The target was a bacterial protein of the VOC family.

Target sequence: MATVDPIPEGYPRVTPYLHVDGASAAIDFYTEVFGATERVRMPGDTPDRIGHAELQLGNSVIMLSDEFPSVGALGPKSIGGSPVTLHVYVDDVDGVFDKAVRAGARALEEPTDQFYGDRSGQFDDPFGHRWNIASHVEDVPPDEMQRRMADPSNQ

Starting design, a 65-residue minibinder: RKYLNSDGKFDEEYLKEVSEYYERFLKEGKPYPFLSKKMQKKLLDAIAKNDPEAFYEYFKEEIKK

Structure prediction before any mutation:
């Protein structure tokens, strides 16, 4: 019997597996908006559908496919929503948000500086998955953090 | 991205690109985690034999259920 490494090289411990209606277009969206790069794409049931794909995003991986509801590959179209928000750190929140909206995302929260030192925004991508994008823009010292946390205006 | 060439076979450059993942997929047995292990092997075999007609027929049959 062959022995294999149970955690393969090049994969983080947790990887989201997204199902979307239009996975080829979703790869284009994530490439353009997040700067993800395609690692592999495997065919689905027709030449224009994807059965499995993997994107590299920094040191993280996003897996995705088209929806195949009859075999349990459910996505936002099949479910009528998404039960998770994907949180991603990016270099330029404003640039990424603008790219996302121009590419068809629905803005939920415009980029805003948060009291805890992140700038963040939120959108639904055109395929129905929700993203919270953030950039760390200020290192807030612990005593200042406590002052900001106590300030009612930061509620 | 195009999987098939003008002859209706899997594109050779595509097969080269995926070849590293093909071996890992065979060992791990799950490039399509929502399909049965048996169906995954049939699909991978069809790719290895460069038989896209069989590949798509198997996939379509599996998801009709």

The site on the target spanned strand residues, including Y17, H19, R39 to P43, G51 and H52, and the loops around Y11, G44 to P47, and F68 to A73. The binder met it mainly with helices 1 and 3 and the loop following helix 1. All structures and outcomes here were computed from models of the interface, not measured.

## Variant 1

In the computational screen, Y14→F was predicted to strengthen binding. On binder helix 1, the tyrosine had hydrogen-bonded to the backbone of target R41. Phenylalanine gave up that bond and settled against target M42 and P43, suggesting that nonpolar contact was worth more here than the hydroxyl. The mutation was kept.

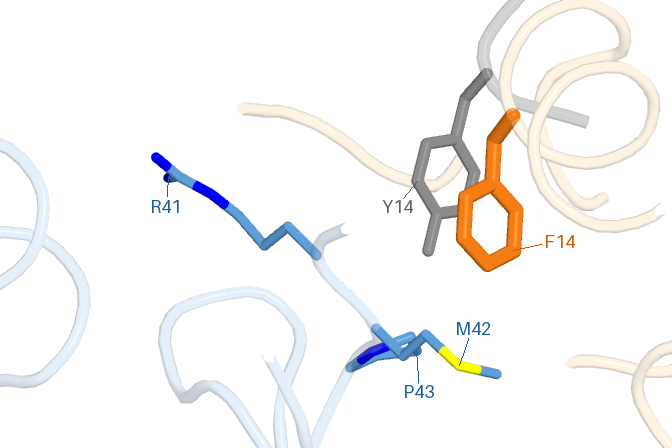
Y14→F beside target R41, M42 and P43, with the old side chain gray, the new one orange and target residues blue. Here and below, any dashes link polar atoms that lie close in one sampled model; the description keeps to bonds found in a majority of the models.

## Variant 2

The Y56→F variant performed better in the models than the best design so far. Either ring, on helix 3, lay along target P43 to P47. The gains appeared elsewhere: binder Y21 hydrogen-bonded to target Y11, binder Y32 made a backbone hydrogen bond to target H52, and binder F34 reached target G51. Removing the hydroxyl may have let the binder seat more closely. F56 was carried forward.

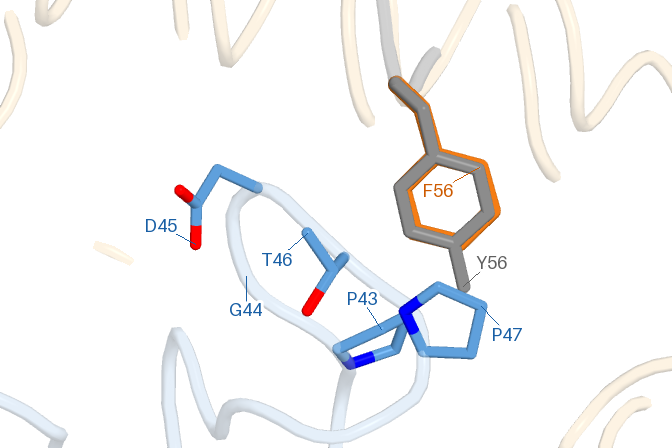
Y56→F beside target P43 to P47.

## Variant 3

The effect of K2→G/L4→A/G29→D/L35→K was a large drop in predicted target engagement. Of these binder loop residues, only L35 had made substantial contact, with target V71. The variant could not be placed reliably, so its contacts were unknown. A charge beside valine or altered loop flexibility could have hurt, but neither was tested alone. The set was dropped.

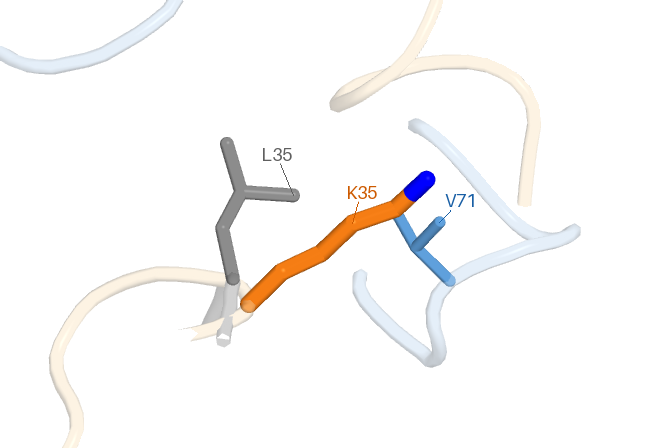
L35→K near target V71, with the variant laid onto the earlier design's pose.

## Variant 4

Logged F25→Y/P31→L/Y32→F: predicted affinity worsened. In the binder's central loop, F32 stayed against target M42, G51 and H52 but lacked the tyrosine's hydrogen bonds to target P43 and H52. Binder L31 kept the proline's partners, while position 25 on helix 1 lost target G10. The missing bonds or a looser loop may have contributed. The variant was not kept.

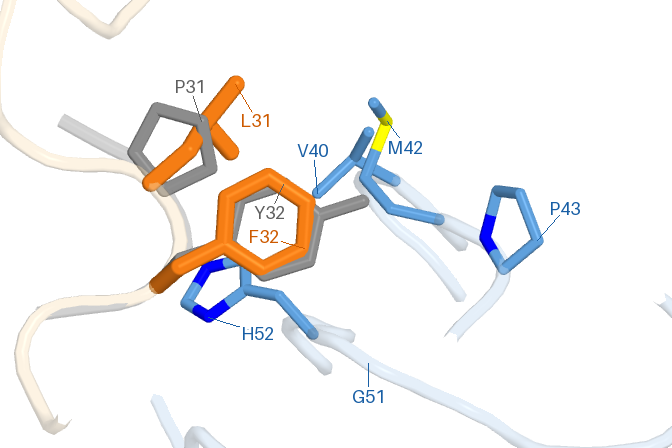
Y32→F and P31→L near target M42, P43, G51 and H52.

## Variant 5

Following G29→A/F56→M/K65→G, the target was expected to be bound far more weakly than by the best design so far. Binder M56 reached only target T46 and P47, leaving P43 to D45, which the ring had also covered. Binder A29 gained contact with target Y11, and position 65 remained peripheral. Losing the broad aromatic face was a plausible cause, though not isolated. All three were discarded.

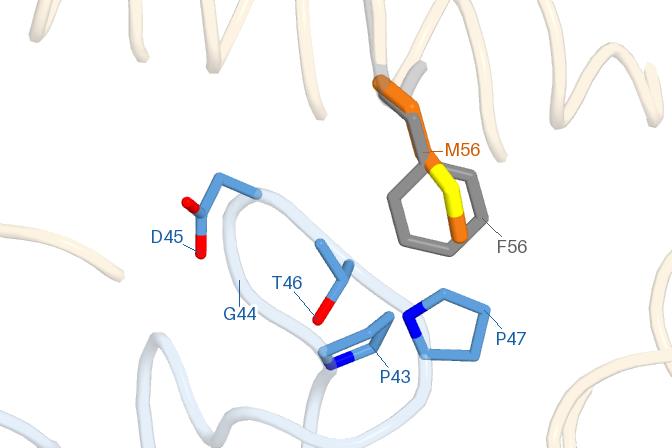
F56→M beside target P43 to P47.

## Variant 6

The L4→I/L44→Q/F55→L/E62→D variant was modelled as a much weaker binder than the best design so far. Binder F55, on helix 3, had rested on target P43, while the other three had only grazed the target. No dependable binding arrangement emerged, so contacts could not explain the result. Polar glutamine in helix 2 might have disturbed the binder's own fold. The set was dropped.

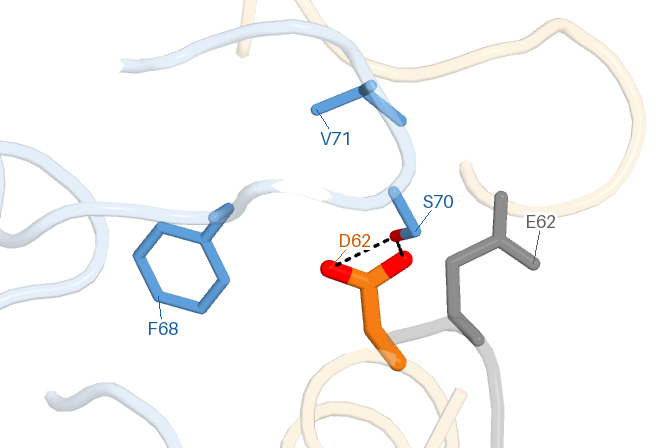
E62→D near target F68, S70 and V71.

## Variant 7

In the screen, Y21→F/P31→S/I63→M was predicted to weaken binding greatly. Without its hydroxyl, binder position 21 lost hydrogen bonds to target Y11 and E54. Binder M63, near the end of helix 3, lost target D45. Binder S31 retained the proline's contacts, but neighbouring Y32 lost its backbone bond to target H52, perhaps because the loop was less constrained. No single mutation could be blamed, and none was kept.

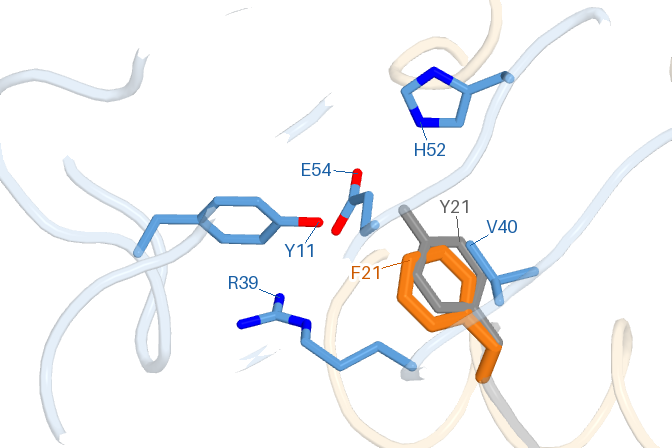
Y21→F among target Y11, R39, V40, H52 and E54.

## Variant 8

The L44→F/F55→M/F59→H/K65→H variant performed far worse in the models than the best design so far. On helix 3, F55 had met target P43, and F59 had spanned target G44, D45, G51 and F68. The new complex was too uncertain to read. Replacing both rings, one with a flexible chain and one with polar histidine, may have undermined that face of the helix. The variant was discarded.

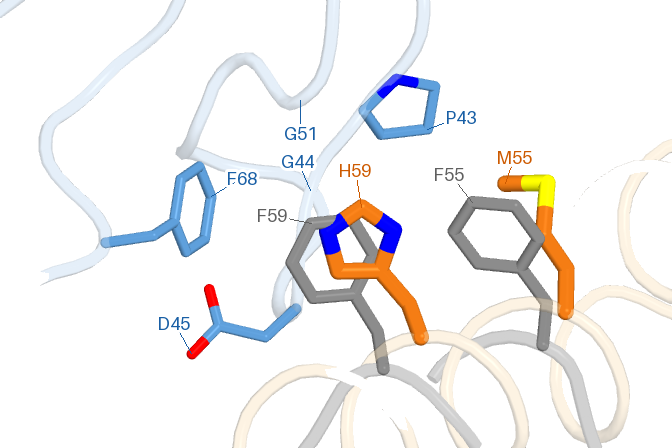
F59→H and F55→M near target P43 to D45, G51 and F68.

## Variant 9

With R24→K/K30→A/Y32→F/F55→Y, predicted target engagement improved. Binder F32 lost the hydrogen bond to the backbone of target P43, but the new hydroxyl on binder Y55 supplied one from helix 3. F32 also kept its backbone bond to target H52. This handover may explain the contrast with variant 4, where both bonds disappeared. Binder positions 24 and 30 made no consistent target contact, although indirect effects remained possible. All four mutations were carried forward.

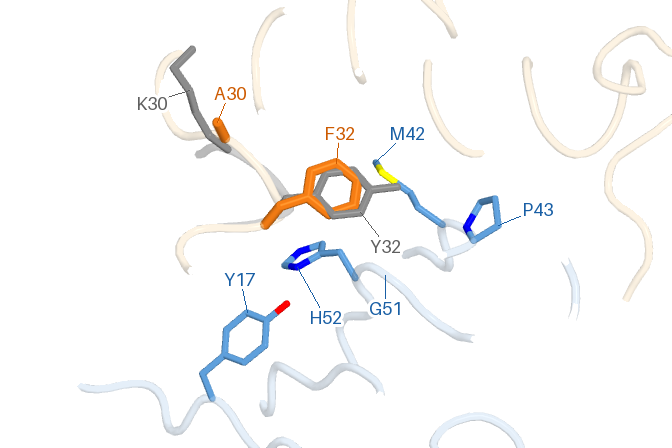
Y32→F and K30→A with target Y17, M42, P43, G51 and H52.

## Variant 10

Logged P31→S/L35→F/I63→D: predicted affinity fell sharply. Binder S31 lost the proline's hold on target M42 and H52, while binder F35 still met target V71. Binder D63 kept its backbone bond to target S70 but lost D45 and V71. A carboxylate probably suited this spot poorly, between an acidic residue and a hydrophobic patch, although its share of the loss was unknown. The set was dropped.

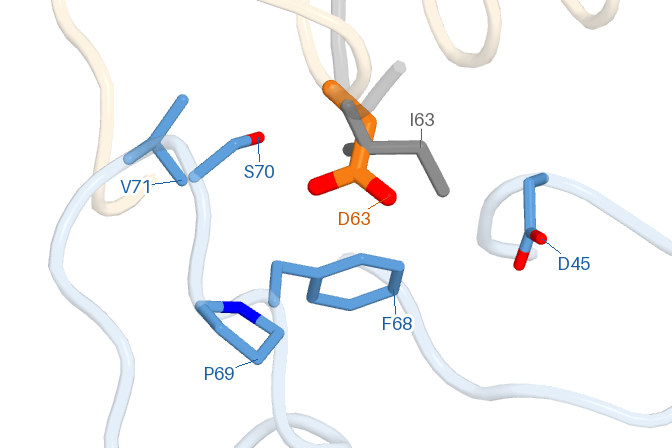
I63→D near target D45 and F68 to V71.

## Variant 11

After P31→L alone, the target was expected to be bound less well than by the best design so far. Leucine touched target M42 and H52 just as proline had, so those contacts did not explain the decline. Proline's rigid backbone may have helped shape the binder loop, and its loss could also have contributed in variant 4. P31 stayed.

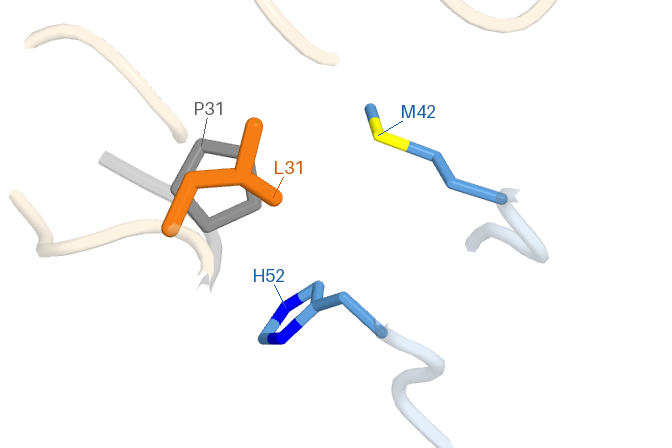
P31→L beside target M42 and H52.

## Variant 12

The F25→Y variant was predicted to bind about as well as the best design so far. Both rings leaned from helix 1 onto target Y11 and R39, and the hydroxyl formed no hydrogen bond with the target. It appeared to be tolerated without benefit, and the variant was not adopted.

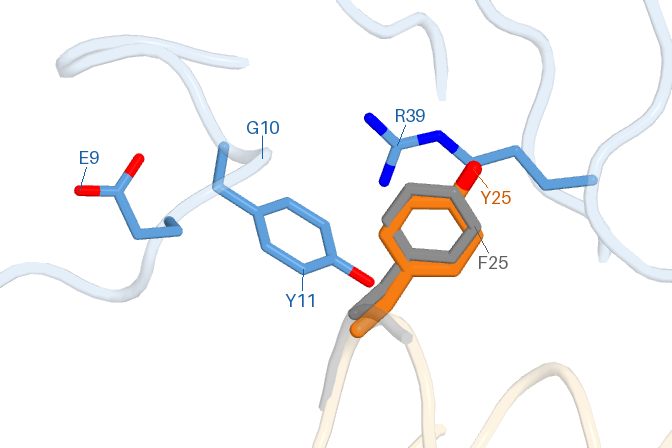
F25→Y near target E9 to Y11 and R39.

## Variant 13

In the screen, R1→Q/Y21→A/F25→Y was predicted to strengthen binding. Binder A21 gave up hydrogen bonds to target Y11 and E54 and touched only V40. Meanwhile binder Y25 reached target G10, and binder I47 on helix 2 met target M42 as binder P31 left it. Position 1 stayed marginal. Since F25→Y alone had been neutral, removing bulk at 21 may have let the binder settle differently, but that was not isolated. All three were kept.

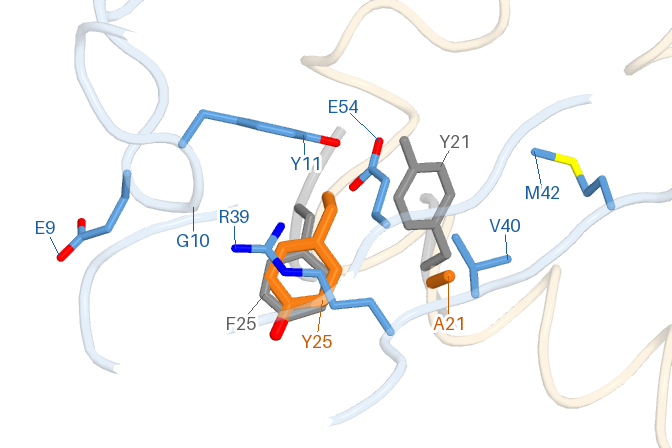
Y21→A and F25→Y among target G10, Y11, R39, V40, M42 and E54.

## Variant 14

The F34→A variant performed far worse in the models than the best design so far. From the binder's central loop, F34 had filled a pocket lined by target Y17, H19, S65, F68, V71 and A73. Alanine merely brushed the last two. This single mutation pointed to the buried ring as an anchor that a methyl group could not replace. F34 was retained.

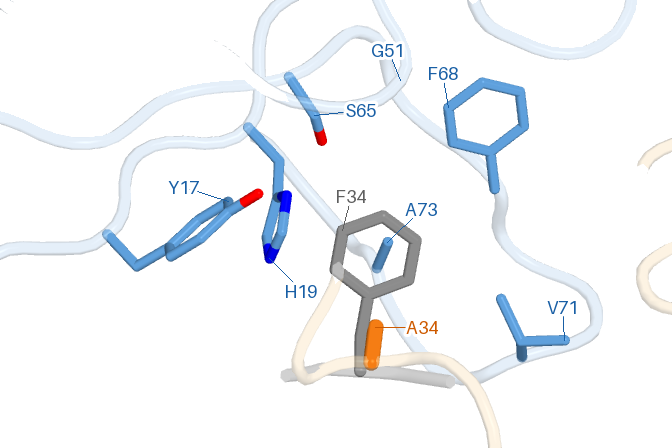
F34→A among target Y17, H19, S65, F68, V71 and A73.

## Variant 15

The effect of Y3→H/F14→L/L26→H was greatly reduced target engagement in the prediction. In the binder's first loop, H3 kept target R41 but lost P43 and P47. On helix 1, L14 lost target M42 and H26 lost target V40. New contacts from binder L4 and E17 evidently did not compensate. Reduced nonpolar coverage at several places was the likely cost, and the set was dropped.

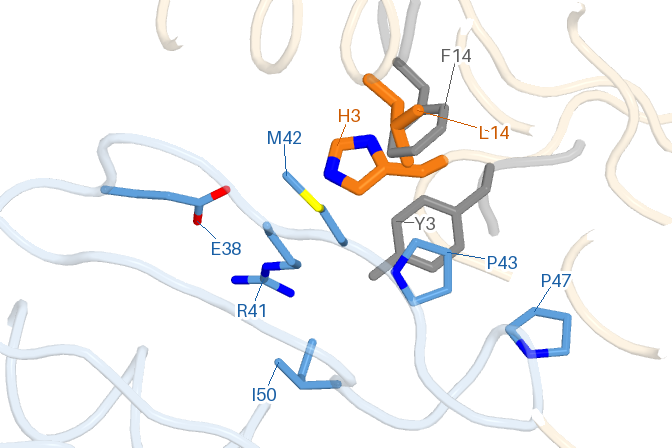
Y3→H and F14→L near target R41 to P43, P47 and I50.

## Variant 16

Logged F14→M/A21→I/K64→L: predicted affinity worsened greatly. Binder M14, like leucine before it, touched target P43 but not M42. Binder I21 still met target V40, while binder Y25 lost target R39, perhaps because the added bulk shifted helix 1. Binder position 64 lost only a glancing contact with target S70. The causes could not be separated, and the variant was discarded.

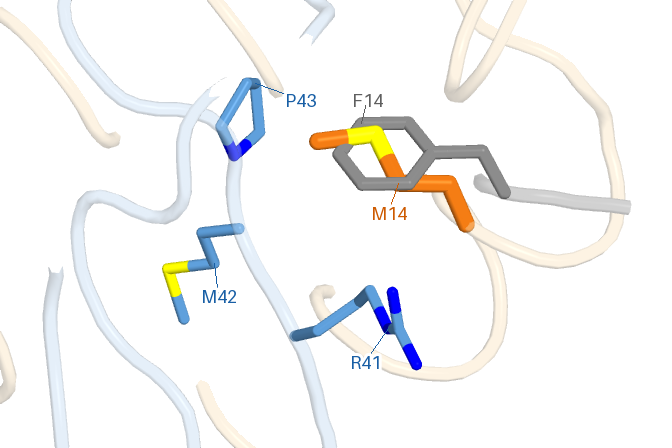
F14→M beside target R41, M42 and P43.

## Final design

Variant 13 was the best overall, with a confidently modelled interface and far better predicted binding than the start. It carried R1→Q/Y14→F/Y21→A/R24→K/F25→Y/K30→A/Y32→F/F55→Y/Y56→F.

Final sequence: QKYLNSDGKFDEEFLKEVSEAYEKYLKEGAPFPFLSKKMQKKLLDAIAKNDPEAYFEYFKEEIKK

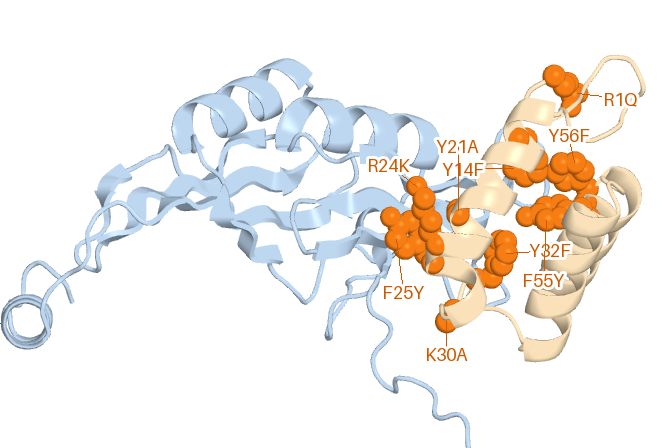
The final complex, with the target pale blue, the binder pale orange and side chains that differ from the start as orange spheres.

## What the target wanted

The predictions favored aromatic coverage of the target's nonpolar surfaces. Single mutations gave the clearest support: phenylalanine at binder 34 in the pocket around target Y17 and F68, at binder 14 against target M42 and P43, and at binder 56 along target P43 to P47. Proline was preferred to leucine at binder 31, and binder 25 accepted phenylalanine or tyrosine.

Combined mutations gave more tentative support to a small residue at binder 21 and to pairing binder F32 with Y55, which preserved a hydrogen bond to the backbone of target P43. The best design also retained aromatic Y3 and F59 and aliphatic L26, L35 and I63 at the interface.

The predictions argued against emptying the pocket held by binder F34 and, less directly, against replacing interface rings with leucine, methionine or histidine, or placing charges beside target V71. Extra hydrogen bonds were no guarantee of better predicted binding, since some were given up in variants that improved.